The target is a putative restriction endonuclease domain-containing protein from Symmachiella, possibly a single domain of it. Its binding site spans a helix, the loop leading into it, and neighboring strands and turns.

Target sequence: MATTILITAEEYLLQAESDRPTELVKGVIYTMNPPGFRHGQICSRIAFLLQGFLEENPTGTVVCNDSGVITQRNPDTVRGADVAYYSYQTVPRGQAPEGYPPGPPDIVFEVLSPNDQVANIKQKTSEYLRVGVAVVCVVDDRQRSITTYRARDQTDVLDETDELTFPNEMPGFVVPVAKIFA

Starting binder, 65 residues: MKKLTQEENKELLKKVEAMKFKEAEKYMKEEFGLDGKYSPVEFAWGIEDGIINPEDFEEFLKERQ

Predicted starting complex, target first:
């Protein structure tokens, strides 16, 4: 009998490289289209602003380029976070793991693409919060807004007149939201 | 009774979840008057948790333009 083989996160990490972005969802590999120009531009700006702060205030490591976050086991799900921040308590300085970190990031950014459905973003946000991500930031270029989710009932919608801060995760980090969309 | 049934709430959730973000934002603004109050994810969670109940829904309808 032909079977659907469910892939673990460890097996997924060892797969031959794909020419296209993928994610592992409940043991199944899904191929995605490369994102558009604006998506990449915003991701680059976020990573730059975070890294600039961390050079002077080294509290953790920022990663990008769909670095994998394990959000479920048995069957396994690995999400490619657009930008993520791991404190040194999770990934000690100078000790980058060979694969996926031993715990979730403190902060995840997901930059919306034009065709993202509410169901998909809701699911990803729920997954991240459930595994212990402290803040999920959904970045919407169309609305020029960032929505931060700390819990289902602890959500803030920030527009271009607001500042993005992470007082618990990156104390002292302050960036005008407008700078992310410039 | 003007309160949404559990079945009506479930149908509303399915409808919103199937929308693209742009569509959901427009729907929230035009049908519920939620101009910037909730993100589409927050709105869907509210529906799922029963926060958008008929009494709140009725109040939003009275305020619609």
């Amino acid at each position: 009998m032909a079977t659907t083989i469910l892939i673990t996160a460890e097996e997924y990490l060892l797969q031959a490289e794909s020419d296209r972005p993928t994610e592992l969802v409940k043991g199944v590999i899904y191929t995605m289209n490369p994102p558009g120009f604006r998506h990449g531009q915003i991701c680059s700006r976020i990573a730059f602003l975070l890294q600039g702060f961390l050079e002077e205030n080294p509290t953790g490591t920022v990663v990008c380029n769909d670095s994998g976050v394990i959000t479920q086991r048995n069957p396994d799900t690995v999400r490619g976070a657009d930008v993520a921040y791991y404190s040194y308590q999770t990934v000690p300085r100078g000790q980058a793991p060979e694969g996926y970190p031993p715990g979730p990031p403190d902060i995840v950014f997901e930059v919306l693409s034009p065709n993202d459905q509410v169901a998909n973003i809701k699911q990803k946000t729920s997954e991240y919060l459930r595994v212990g991500v402290a803040v999920v930031c959904v970045v919407d270029d169309r609305q020029r807004s960032i929505t931060t989710y700390r819990a289902r009932d602890q959500t803030d919608v920030l527009d271009e007149t607001d500042e993005l801060t992470f007082p618990n995760e990156m104390p002292g980090f302050v960036v005008p939201v407008a700078k992310i969309f410039a | 009774m003007k309160k949404l049934t559990q079945e009506e709430n479930k149908e509303l959730l399915k409808k919103v979840e199937a929308m693209k973000f742009k569509e959901a934002e427009k729907y929230m603004k035009e049908e519920f008057g939620l101009d910037g109050k909730y993100s589409p994810v927050e709105f869907a969670w509210g529906i799922e948790d029963g926060i958008i109940n008929p009494e709140d829904f009725e109040e939003f309808l009275k305020e619609r333009q």

All structures and binding effects here are model predictions, not experimental findings.

At the start, binder residues 17 to 25 lay along the target's L112 to K122 stretch and reached R142 and Q143. The binder's third helix faced target K122, T125, Y149, R152 and T155. Each round made one or more swaps in the parent, the best design up to that point.

Round 1 tried M19W, predicted to bind far more loosely than the parent. Binder M19, in a loop, had hydrogen-bonded backbone to backbone with target V118, and the variant could not be placed reliably. Tryptophan can make the same bond, so its bulk may instead have disturbed the loop.

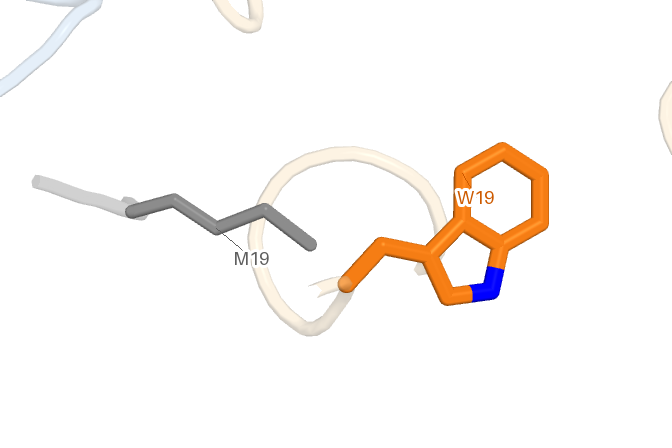
M19W laid onto the parent's pose, with no target residue near enough to draw; close-ups show old side chains in gray, new ones in orange and target residues in blue. In every panel, a dashed line is a polar contact in that particular model; a bond that most other predictions lack is treated as absent in the text.

In round 2, according to the model, P40I/E48Q decreased binding. Both swaps lay in the third helix. Isoleucine touched target V118 as proline had, but E48's salt bridges to target K122 and R152 gave way to a hydrogen bond to K122. The lost charge is a likely cause, though P40I may have contributed. Binder R64 gained a backbone bond to target T155, and the parent still stood.

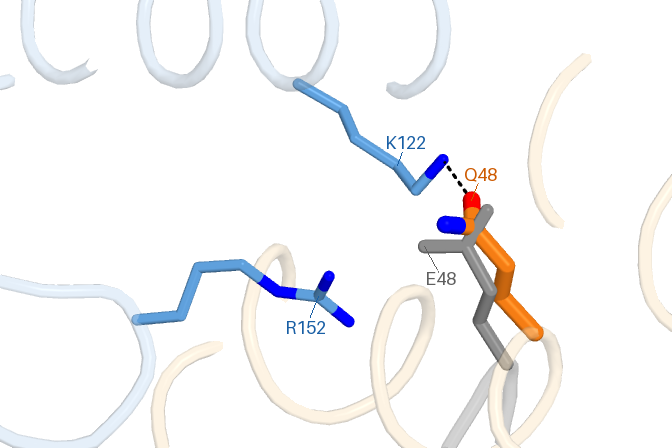
E48Q beside target K122 and R152.

In round 3, the predicted affinity of E48R came out far behind the parent's. No dependable pose emerged. Arginine put a positive charge where glutamate had paired with target K122 and R152, so repulsion probably explains the drop.

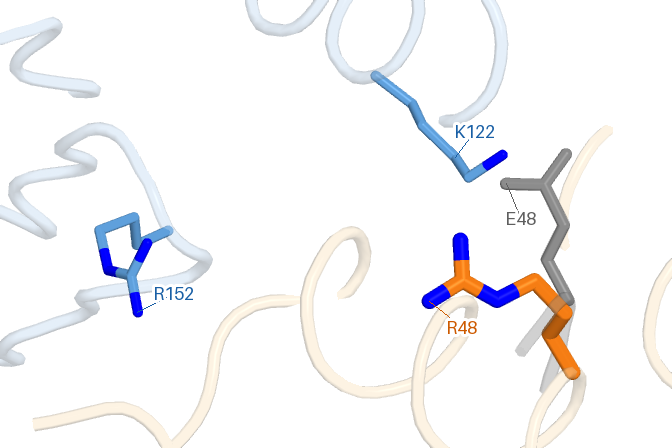
E48R with target K122 and R152.

For V16A/K22E/A44E in round 4, the computed verdict was strongly unfavorable. Binder V16, in the first helix, had only grazed target V118. K22, in the second, had rested against target R142, and A44, in the third, against target K122. With three swaps and no trustworthy pose, the blame could not be assigned.

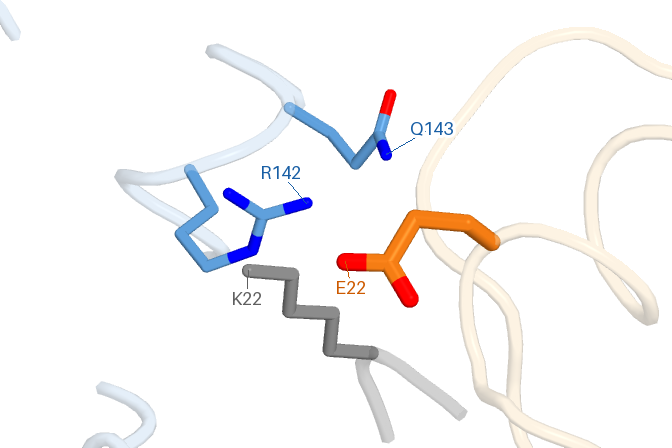
K22E laid onto the parent's pose, near target R142 and Q143.

Round 5 assessed F21A/A44M, whose predicted binding was much weaker than the parent's. Binder F21, in the second helix, had nestled among target L112, Q117, V118 and I121. Alanine would leave that largely hydrophobic patch uncovered, while methionine might crowd target K122. Either could explain why the model found no convincing placement.

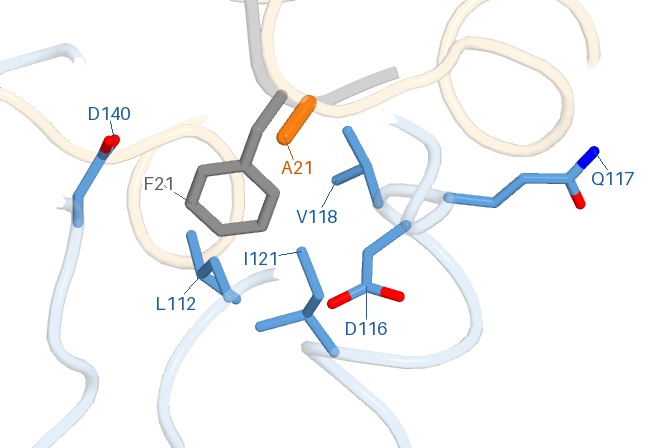
F21A among target L112, D116, Q117, V118, I121 and D140.

Introducing E42L in round 6 was predicted to raise binding. In the third helix, glutamate had touched target T155; leucine kept that contact and added Y149. A nonpolar side chain plausibly suited the tyrosine ring and threonine methyl better than a charged one. Near the binder's C-terminus, R64 gained a hydrogen bond involving the backbone with T155, and Q65 met target V157. This variant became the parent.

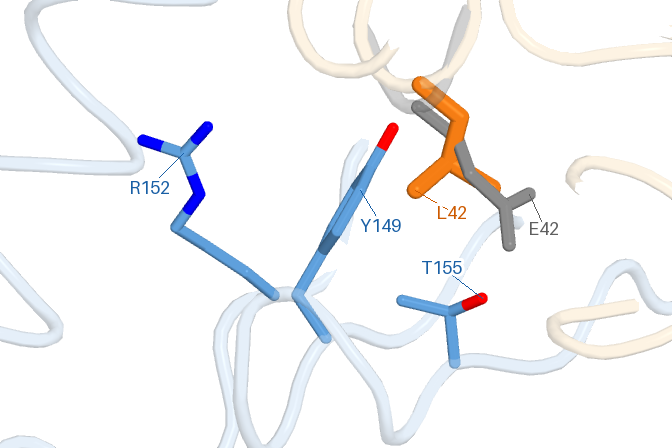
E42L beside target Y149, R152 and T155.

Round 7 brought N9F/R64Y, probably a looser binder than the parent. Position 9, in the first helix, made no lasting target contact in either form. R64, in the fourth helix, had lain against target D153 and bonded to T155. Tyrosine did neither, and Q65 left target V157. A loosened tail may explain the result, though an effect of N9F on the fold could not be excluded.

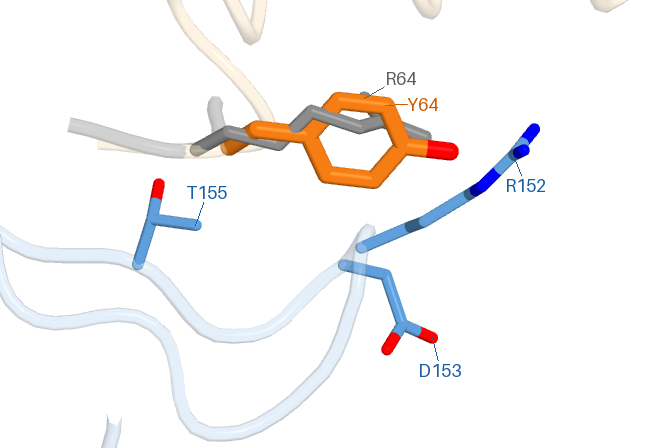
R64Y near target R152, D153 and T155.

In round 8, the model indicated that F21E/L42E sharply decreased binding. Binder E21 still touched target L112 and I121, but lost Q117, V118 and the backbone bond to D116, and sat near the like charge of D140. Position 42 lost Y149, and the tail contacts gained in round 6 disappeared, although binder W45 gained a hydrogen bond to target S126. The reversal at 42 presumably cost something, and an acid looked poorly suited to the greasy patch around 21.

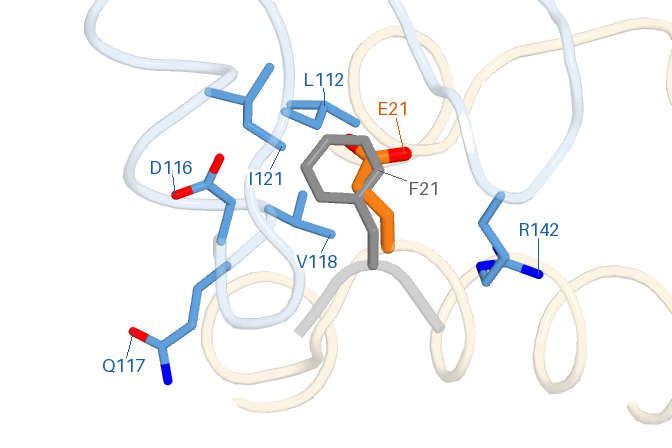
F21E among target L112, D116, Q117, V118, I121 and R142.

The computed affinity of A44H, in round 9, fell far short of the parent's. Histidine reached beyond target K122 to T125 and Y149, and binder K37 paired with target D159. However, binder W45 lost T125, A18 lost its bond to target Q117, R64 lost its bond to T155, and K22 sat near the like charge of target R142. The larger side chain seemed to shift the whole binder. Crowding would also fit the rounds containing A44E and A44M.

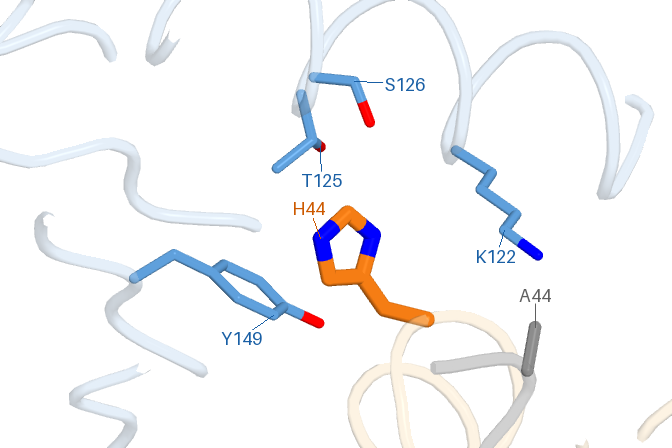
A44H with target K122, T125, S126 and Y149, the old binder laid onto the new pose.

In round 10, E17W/S39R/V41M drew a strongly unfavorable binding prediction. Binder E17, in the first helix, had contacted target A119 and paired with K122. S39, in a loop, had hydrogen-bonded to target Y149, and V41, in the third helix, had fitted against I121, K122 and Y149. All three side chains grew, perhaps beyond the room available, but the pose was too uncertain to single one out.

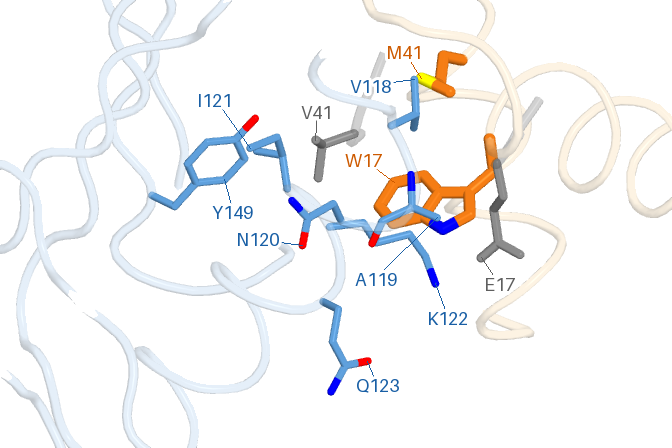
V41M and E17W laid onto the parent's pose, with target V118 through Q123 and Y149.

Round 11 examined W45D, whose modelled binding was weaker than the parent's. From the third helix, tryptophan had covered target K122, T125, Y149 and R152. Aspartate formed a salt bridge to K122 and a hydrogen bond to Y149, while binder E17 and S39 lost their own links to those residues, and K20 lost its bond to target N115. The new polar contacts, and some gains elsewhere, apparently could not replace the ring's broad coverage.

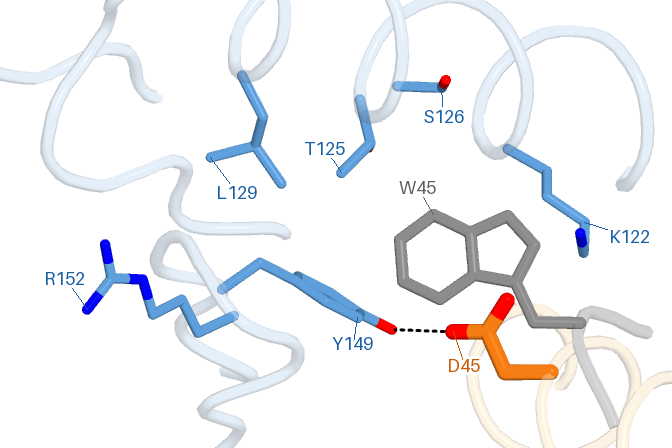
W45D facing target K122, T125, S126, L129, Y149 and R152.

Introducing E17A in round 12 was expected to lower binding. Alanine preserved both the backbone bond and the close contact with target A119, losing only the salt bridge to K122. That pointed fairly cleanly to the value of the binder's negative charge here.

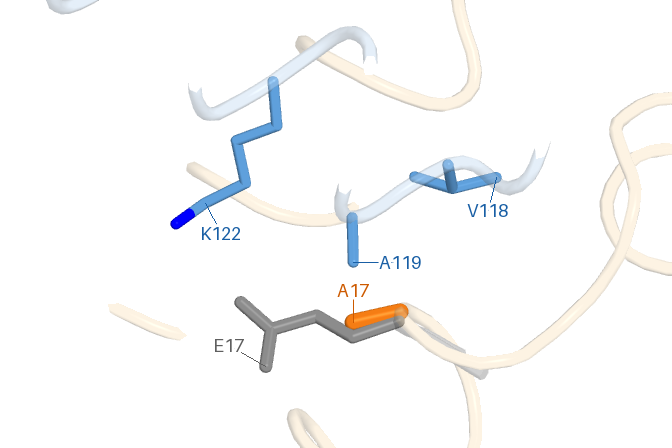
E17A near target V118, A119 and K122.

Round 13 made the swap S39N, predicted to be looser than the parent. Asparagine kept the hydrogen bond to target Y149 and added another to T147, so the contacts did not explain the decline. Serine may simply fit the start of the third helix better.

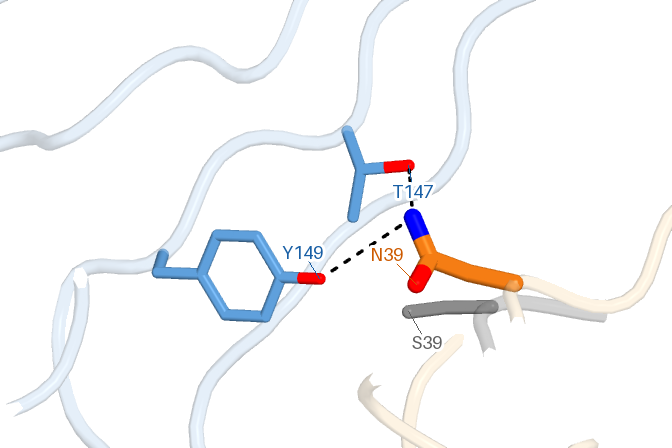
S39N with target T147 and Y149.

In round 14, according to the model, L42V/G46A increased binding. Valine stayed against target T155 but gave up Y149, suggesting that nonpolar character at 42 mattered more than reaching the tyrosine. Position 46 had no persistent target contact before or after, although alanine generally steadies a helix better than glycine. Neither swap was tested alone, and both went into the new parent.

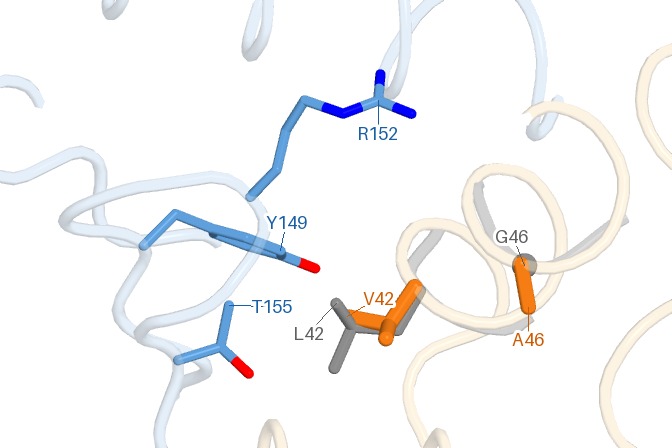
L42V and G46A with target Y149, R152 and T155.

In round 15, the predicted affinity of K22E came out about even with the parent's. Glutamate kept the contact with target R142 and added a salt bridge, but binder E25 lost the one it had by then formed with that arginine, so the changes may have cancelled. Binder K37 also paired with target D162. The parent was retained, and the result suggested that K22E alone had not caused the drop in round 4.

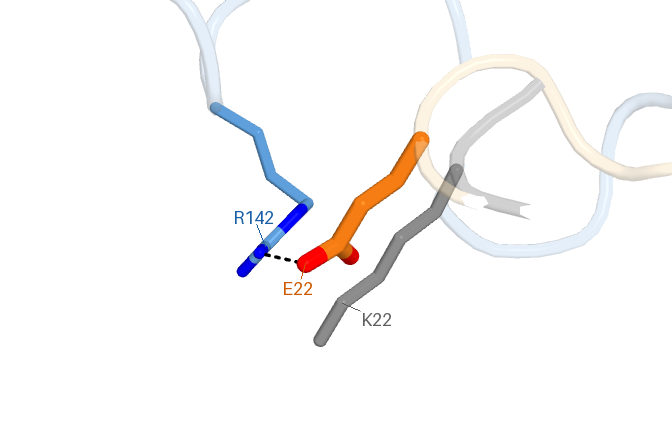
K22E beside target R142.

For K22E/I52K/Q65M in round 16, the computed verdict was favorable. Binder E22 again paired with target R142, while E25 lost some side-chain contact with Q143. Loop position 52 stayed off the interface in both forms, and at the C-terminus methionine lay against target T155, where glutamine had touched V157. Since K22E alone had been neutral, the gain probably involved I52K, Q65M or the combination. All three were kept.

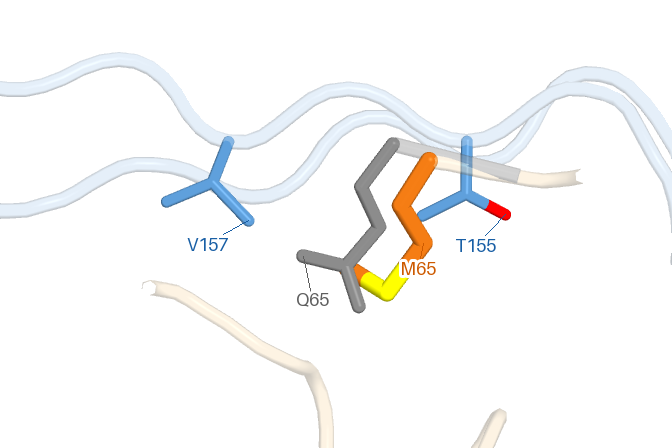
Q65M near target T155 and V157.

The best design overall carried K22E/E42V/G46A/I52K/Q65M. It was predicted to bind far better than the start, with a confidently modelled interface.

Final sequence: MKKLTQEENKELLKKVEAMKFEEAEKYMKEEFGLDGKYSPVVFAWAIEDGIKNPEDFEEFLKERM

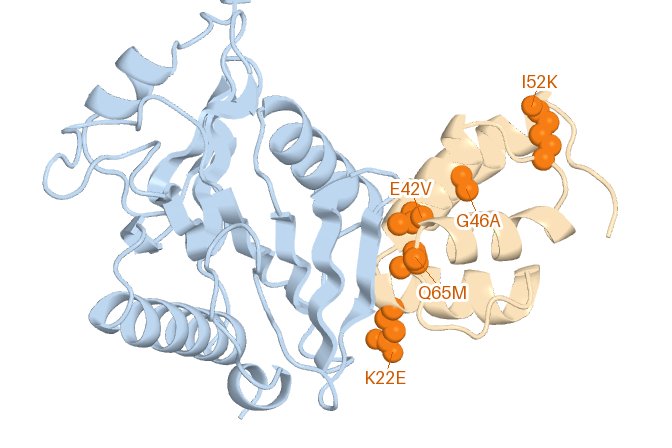
The final complex, with the target in pale blue, the binder in pale orange and side chains that differ from the start as orange spheres.

Against this target, the predictions favor two aromatic anchors on the binder: F21 on the patch formed by target L112, V118 and I121, and W45 across K122, T125, Y149 and R152. They favor acids at binder positions 17 and 48, facing target K122 and R152, with D49 also pairing with R152 though never varied. Position 42 did best with a nonpolar side chain beside target T155, while 22 tolerated either charge. The best design also kept the backbone bonds between binder residues 17 to 21 and target D116 to A119, along with S39 on Y149, V41 against I121 and R64 by D153 and T155.

The predictions argue against a positive charge at binder position 48, a bulky ring at 19, anything larger than alanine at 44, and small or acidic replacements for the aromatic anchors. Extra contacts alone were a poor guide, especially when they displaced existing ones.